The target is a PadR family transcriptional regulator from Bacillota.

Target sequence: MALKNKSIYAILGILNLSPSSGYDIKKYSDKVLSGFWNENFGHIYPTLKMMLEDGMIEVVSREKNEKKIKYGITEKGKQELEAWLLEETTPQPMRSEFLLKLLFSSSQPREKVIHMLENYKKLHEKNLDKYLGMLKDLEQGNQDISKERVCFVKAVLRRGIISNEAVIRWCDETIEELQRS

Starting minibinder sequence: HPPYFHLDKFYAGDKKLKALMKELFDRLQQLLVAGKSLKEMRQFAKDFMRKHGLDPESEKMSDFMYKLQGPDND

Predicted complex (target, then binder):
């Protein structure tokens, strides 16, 4: 378990929602996961190949006109996903290039550091707008999300909203402080 | 390693590139299911790119190959 590529659990989670192609999996990751699960799937095709060989996923053959390969989760795959969901969450070490740069910026012109903070703030404003839009769509019922999943999706979106609001506030506070000193 | 790879950023609004890469995705999955090796899949992708006027050695296409196929070490 500790040696397994955790990308398999992201793929299993997506396929547990619906059968999907590799392209669909990547699109879902870009749209939904990229804000908190920075995963390029370790290399999507080797991972899919291993999961097929291990019997965690299978090709779902649609009627005879299906040109697009879709994968579905197997019973073994569901058992693997459920077992993983029961495991303790591994703490993620924090690594922020931005904070490292900021910590050592005393030799830089104040203008340059403020500009760096303004750009960082803009990134988080963009992320905040994304999460607010997704939450609005969820609350309006504009997504194909089962009723049982709504509270979980909402919780993830709320965490993203709160995180980005906190960074934006911190950027404003830090800019103000740098301007006074 | 390289930053997170976003398909929409990769396409940058180029509808022809989007359609082409979507087809490449479909073809690579067919090869995977048919039991082709990762090396064979990488070669197919490079040939497909060259056929459509894309340079598989360009930084953009090399990054695409790395993110989806892994190292070119076979």
């Amino acid at each position: 378990m500790a040696l397994k590529n955790k990308s398999i659990y992201a793929i299993l989670g997506i396929l547990n929602l619906s059968p999907s192609s590799g392209y669909d999996i990547k699109k879902y990751s870009d749209k939904v996961l990229s804000g908190f699960w920075n995963e390029n799937f370790g290399h999507i095709y080797p991972t899919l190949k291993m999961m097929l060989e291990d019997g965690m996923i299978e090709v779902v053959s649609r009627e005879k006109n299906e040109k697009k390969i879709k994968y579905g989760i197997t019973e073994k795959g569901k058992q693997e996903l459920e077992a993983w969901l029961l495991e303790e969450t591994t703490p993620q070490p924090m690594r922020s290039e931005f904070l490292l740069k900021l910590l050592f910026s005393s030799s830089q012109p104040r203008e340059k550091v403020i500009h760096m903070l303004e750009n960082y703030k803009k990134l988080h404003e963009k992320n905040l707008d994304k999460y607010l839009g997704m939450l609005k769509d969820l609350e309006q019922g504009n997504q194909d999300i089962s009723k049982e999943r709504v509270c979980f999706v909402k919780a993830v979106l709320r965490r993203g909203i709160i995180s980005n609001e906190a960074v934006i506030r911190w950027c404003d506070e830090t800019i103000e402080e740098l301007q006074r000193s | 390693h390289p930053p997170y790879f976003h398909l929409d950023k990769f396409y940058a609004g180029d509808k022809k590139l989007k359609a082409l890469m979507k087809e490449l995705f479909d073809r690579l999955q067919q090869l995977l299911v048919a039991g082709k090796s990762l090396k064979e899949m990488r070669q197919f992708a490079k040939d497909f790119m060259r056929k459509h006027g894309l340079d598989p050695e360009s930084e953009k296409m090399s990054d695409f190959m790395y993110k989806l196929q892994g190292p070119d070490n076979d």

All structures and outcomes here are computed predictions, and none has been tested by experiment.

The first mutant carries H6N and Q69F. The binder's His6, in the N-terminal loop, only grazes target Asp30 and Ser34, while its Gln69, in helix 4, rests against target Tyr45. Together the swaps are a predicted improvement on the starting design. Asn6 settles against target Asp30 and Phe69 keeps the Tyr45 contact, though binder Gln29 loses its own. An aromatic ring may suit that tyrosine better than an amide does, but either swap could be responsible. Both are carried forward.

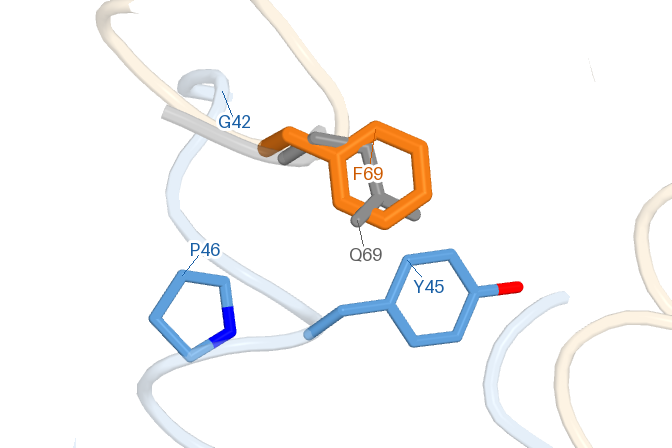
Q69F beside target Gly42, Tyr45 and Pro46, with the old side chain gray, the new one orange and target residues blue. In every panel, a dashed line is a polar contact in that particular model; a bond that most other predictions lack is treated as absent in the text.

Next come Y11F and F25M. Binder Tyr11, in helix 1, hydrogen-bonds to target Tyr23, and Phe25, in helix 2, lies against target Gly22, Tyr23 and Tyr45. Incorporating the pair is expected to reduce affinity relative to the best design so far. No reliable bound arrangement emerges, so the new contacts are unknown. Losing the Tyr11 hydroxyl is a plausible cost, though it is not tested alone.

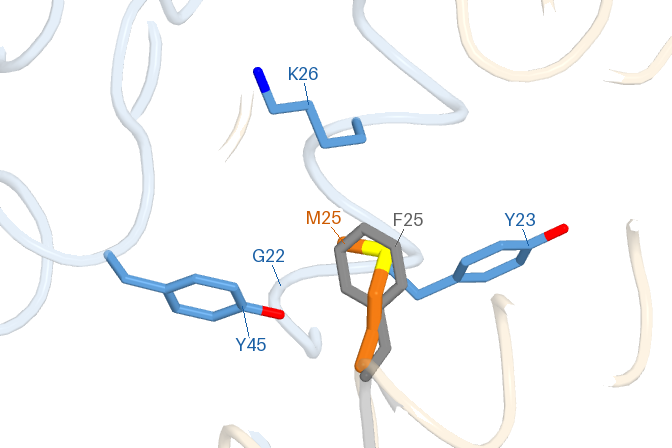
F25M with target Gly22, Tyr23, Lys26 and Tyr45.

Now consider Y4F and L38Y. The binder's loop residue Tyr4 hydrogen-bonds to target Asp30 and touches Ser34 and Asn38. Leu38, in helix 3, meets target Tyr45, Pro46 and Lys49. Compared with the best design so far, this mutant is predicted to bind more weakly. Its placement is uncertain, but a tyrosine may be too bulky for the site that leucine occupies.

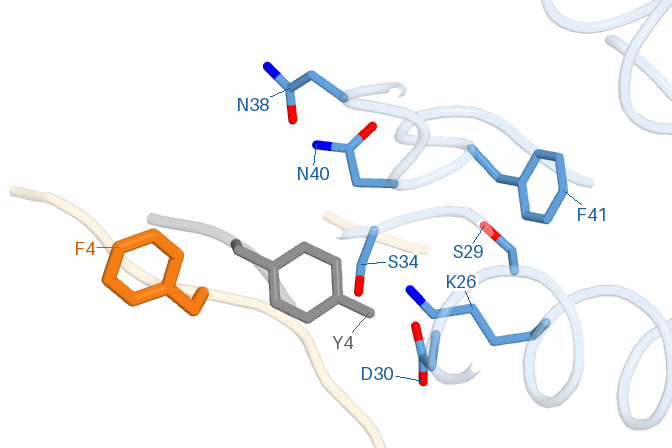
Y4F with target Ser29, Asp30, Ser34 and Asn38.

Another mutant combines N6R, F25I and K67N. Binder Asn6 touches target Asp30, binder Phe25 covers the patch around target Tyr23, and Lys67, in helix 4, shares a backbone hydrogen bond with target His43. The prediction is a probable impairment. There is no dependable model of the complex to explain it, although isoleucine, which branches close to the backbone, might fit position 25 poorly.

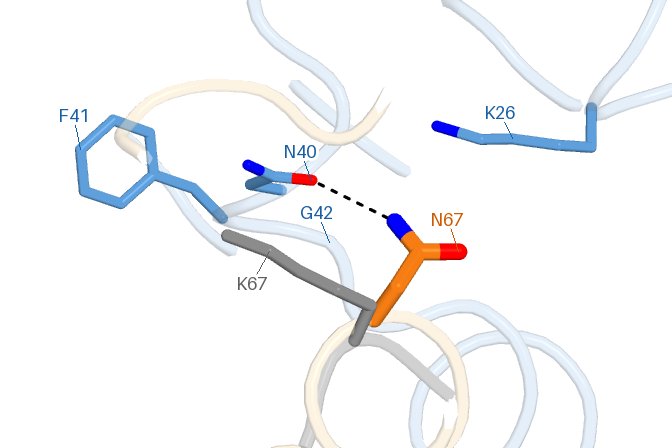
K67N near target Lys26, Asn40, Phe41 and Gly42.

Y4D and N6Y alter the two binder loop residues that meet target Asp30, and L32I joins them in helix 2, where Leu32 touches target Leu48, Lys49 and Leu52. The computed result is a regression from the best design so far. Asp4 finds no lasting partner, Tyr6 lies against target Asp30 and Ser34, and Ile32 touches target Tyr45 and Lys49 but neither leucine. The lost hydrophobic contact may matter, as may placing an acid near target Asp30.

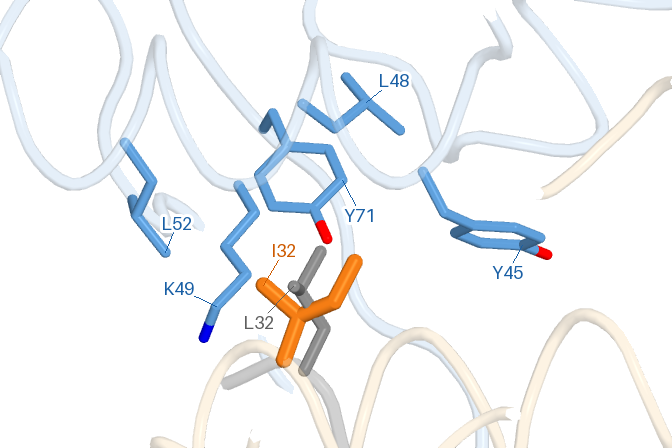
L32I among target Tyr45, Leu48, Lys49, Leu52 and Tyr71.

Take L38W, M41V and G70N together. Leu38 and Met41, in the binder's helix 3, both lean on target Tyr45, while its loop residue Gly70 just brushes target His43. Incorporating these swaps is expected to cut affinity sharply. The binder cannot be placed with confidence. Enlarging one side chain while shortening its neighbour may spoil the fit of helix 3 around target Tyr45 and Pro46.

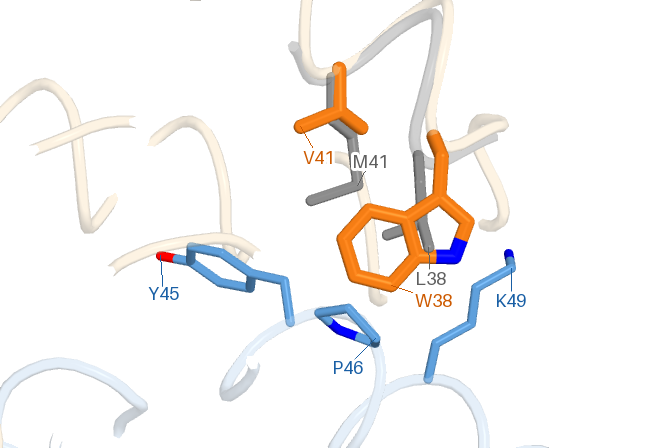
L38W and M41V, laid onto the earlier design's pose, with target Tyr45, Pro46 and Lys49.

The next swaps are Q29V, K36L and L68V. Gln29, in helix 2, hydrogen-bonds to the backbone of target Gly22 and touches Ser21 and Tyr71. The backbone of binder loop residue Lys36 bonds to target Lys49, and that of Leu68, in helix 4, to target Ile44 and Tyr45. Against the best design so far, affinity is predicted to fall steeply. No trustworthy pose results, but valine cannot supply a side-chain hydrogen bond at position 29, and it might disturb the backbone pairing at 68.

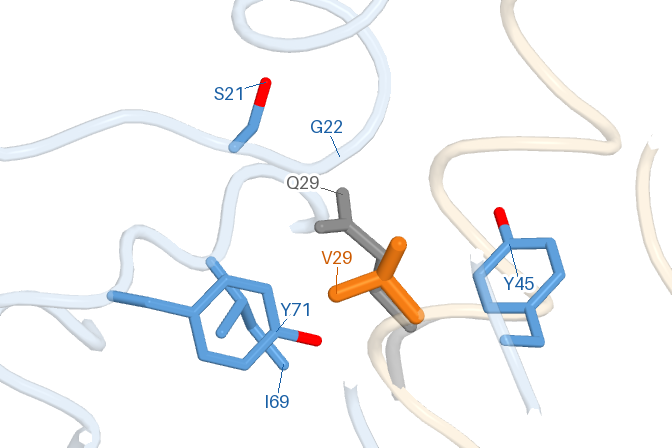
Q29V, laid onto the earlier design's pose, with target Ser21, Gly22, Tyr45 and Tyr71.

Turn to E23D, F25M and K67M. Glu23, in helix 2, has no stable target contact, Phe25 sits on target Gly22, Tyr23 and Tyr45, and binder Lys67 engages target His43 through its backbone alone. A large improvement is probable, according to the prediction. Met67 lies against target Lys26 and Ile44, Met25 keeps target Tyr23 and makes a backbone hydrogen bond to Tyr45, and Asp23 stays uninvolved. Binder Gln29 also regains target Tyr45. Replacing a positive charge near target Lys26 with a hydrophobic chain is an appealing explanation, though the swap is not isolated. All three are carried forward.

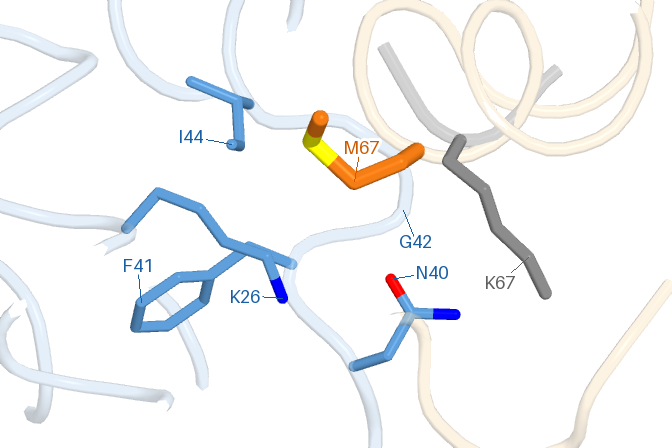
K67M with target Lys26, Asn40 and Ile44.

On this new background come D26K, V33L and F69Y. In helix 2, Asp26 skims target Lys68 and Val33 rests on target Val59 and Ile69, while binder Phe69 meets target Tyr45. The modelled outcome is a large regression from the best design so far. Leu33 and Tyr69 keep the same partners, and the new lysine barely reaches target Lys67, so the contacts do not explain the drop. Reversing a charge beside two target lysines is one possible cause.

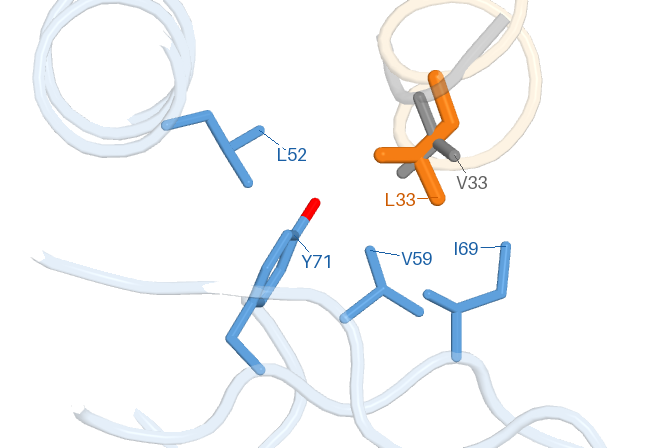
V33L with target Leu52, Val59, Ile69 and Tyr71.

K18I, M67D and L68W make up the next mutant. Lys18, in helix 2, grazes target Tyr23. Binder Met67 touches target Lys26 and Ile44, and binder Leu68 pairs with the backbone of target Ile44 and Tyr45. Incorporating the three is expected to reduce affinity greatly. Ile18 makes no steady contact, Asp67 forms a salt bridge with target Lys26, and Trp68 keeps the backbone bonds while spreading onto target Gly22 and Lys26. Binder Phe5 and Leu7, however, lose their backbone hydrogen bonds to the target. The new contacts may come at the expense of that N-terminal grip and of hydrophobic packing at 67.

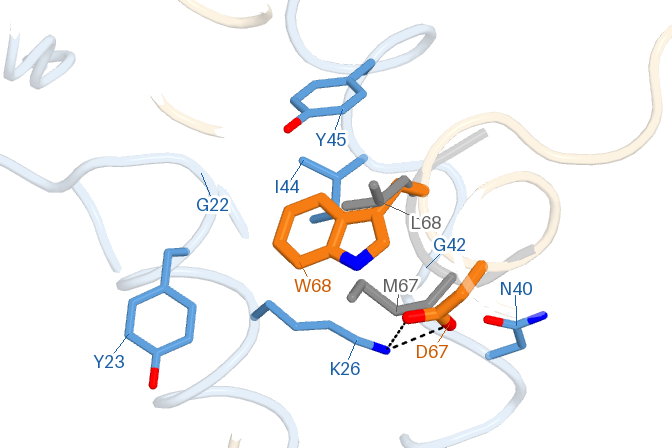
L68W and M67D with target Gly22, Lys26, Ile44 and Tyr45.

Now pair N6R with M67L. Binder Asn6 at this stage barely meets target Asp30, and binder Met67 rests on target Lys26 and Ile44. The pair is predicted to preserve the affinity of the best design so far, and is not adopted. Leu67 keeps both partners, adds target Asn40 and bonds to the Ile44 backbone, while Arg6 comes near the like charge of target Lys130. Either hydrophobic residue seems acceptable at 67, unless the two swaps offset each other.

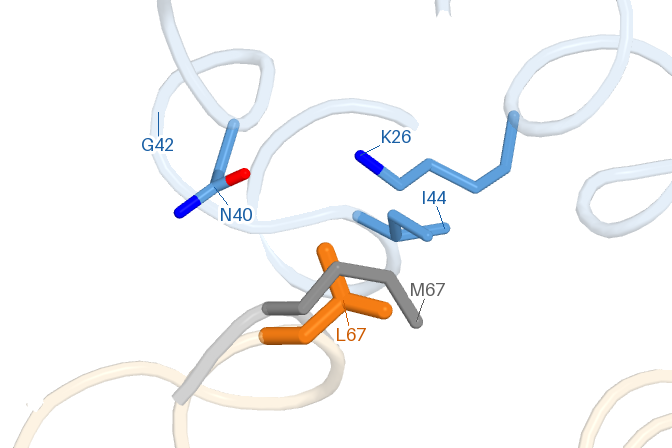
M67L with target Lys26, Asn40, Gly42 and Ile44.

L7A and L32I replace two binder leucines. Leu7, in helix 1, lies against target Tyr23 and Lys26 and bonds through its backbone to Asp30, while binder Leu32 touches target Lys49 and Leu52. The prediction is a probable impairment, and a large one. Ala7 touches only target Asp30, and Ile32 again trades target Leu52 for Tyr45. Binder Pro3 gains a backbone bond to target Asn40, but Phe5 loses its bond to target Lys26 and Met67 leaves target Ile44. The reach of both leucines probably matters, though their effects cannot be separated.

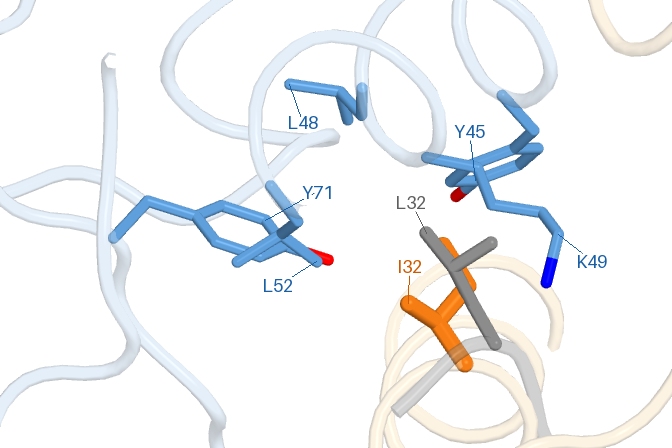
L32I beside target Tyr45, Lys49 and Leu52.

P3N, Y4T and P71T all fall in binder loops. Tyr4 hydrogen-bonds to target Ser29 and Asp30 and touches Ser34, Asn38 and Asn40, whereas the prolines hardly touch the target. The computed result is essentially no change from the best design so far, which stays in place. Thr4 retains only target Asn38, and Asn3 and Thr71 remain peripheral. The tyrosine's hydrogen bonds may be worth less than they appear, or the other swaps may compensate.

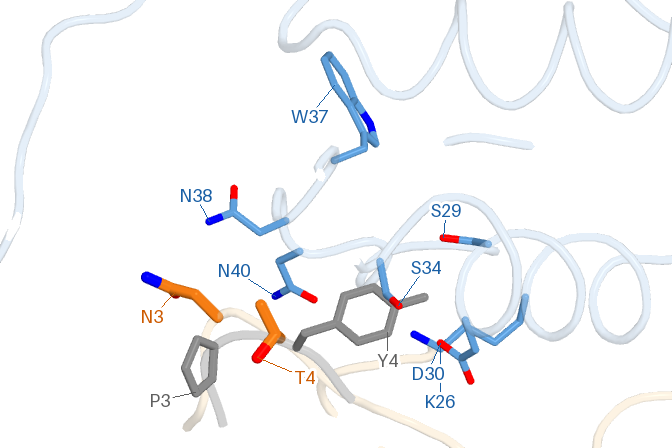
Y4T and P3N with target Ser29, Asp30, Ser34, Asn38 and Asn40.

Consider F5V, K22L and L38E. The binder's loop residue Phe5 bonds through its backbone to target Lys26. Lys22, in helix 2, touches target Tyr23 and sits near Lys68, and binder Leu38 covers target Tyr45, Pro46 and Lys49. Incorporating these swaps is expected to lower affinity. Val5 keeps the bond and Leu22 the tyrosine contact, but Glu38 merely brushes target Pro46. Binder Val33 and Met67 also lose target Ile69 and Ile44, respectively. A likely contributor is that glutamate cannot replace leucine's hydrophobic packing.

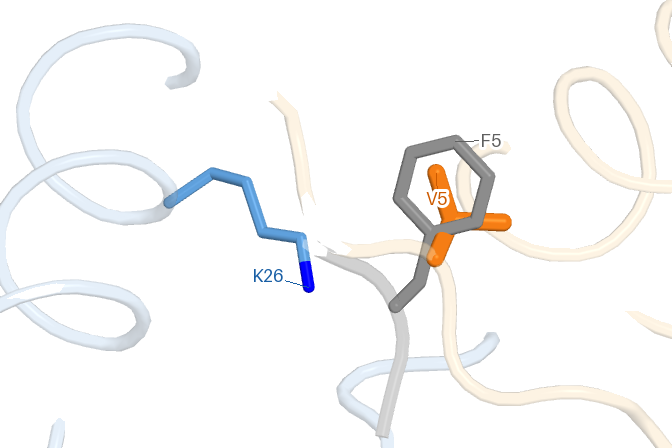
F5V beside target Lys26.

M25F, Q29D and V33E run along one face of the binder's helix 2. Met25 contacts target Tyr23 and Tyr45, Gln29 hydrogen-bonds to target Gly22 and Tyr71, and Val33 rests on target Val59 and Ile69. Compared with the best design so far, the swaps are predicted to enhance affinity, and all are kept. The restored Phe25 spans target Gly22, Tyr23, Lys26, Ile44 and Tyr45. Asp29 retains both hydrogen bonds and adds one to target Tyr45, while Glu33 keeps target Val59 and forms a salt bridge with Arg62. Binder Leu32 also gains target Leu48 and Tyr71. Broader packing and better polar pairing may both contribute.

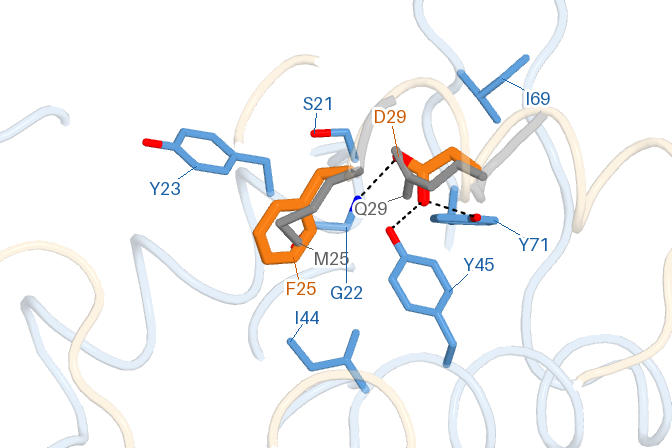
Q29D and M25F with target Gly22, Tyr23, Ile44, Tyr45 and Tyr71.

This mutant is the best design overall and is predicted to be far better than the start, from which it differs by H6N, E23D, Q29D, V33E, K67M and Q69F.

Final sequence: HPPYFNLDKFYAGDKKLKALMKDLFDRLDQLLEAGKSLKEMRQFAKDFMRKHGLDPESEKMSDFMYMLFGPDND

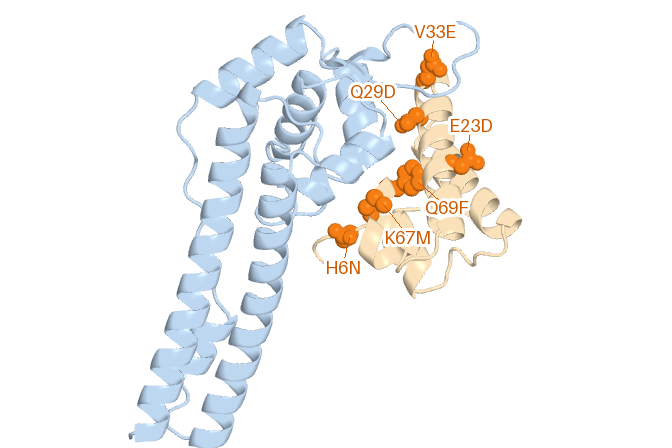
The whole final complex, with the target pale blue, the binder pale orange and side chains that differ from the start as orange spheres.

The predictions favor a binder that surrounds target Tyr45, here with Phe25, Leu28, Leu38, Met41, Leu68 and Phe69, while the backbone of binder residues 66 to 68 bonds to target His43, Ile44 and Tyr45. Along helix 2 they favor a large hydrophobic residue at 25, a hydrogen-bonding side chain such as aspartate at 29, leucine at 32, and glutamate at 33 to meet target Arg62. Beside target Lys26, they favor leucine at binder position 7 and methionine or leucine at 67. Binder Tyr4 is well connected but appears replaceable by threonine.

The swaps to avoid are those seen only in mutants predicted to bind more weakly, notably alanine at 7, valine at 29, isoleucine at 32, aromatic or acidic residues at 38, aspartate or asparagine at 67, valine or tryptophan at 68, and lysine at 26, near the target's own lysines. Because every mutant combines swaps, each preference remains an inference about its position.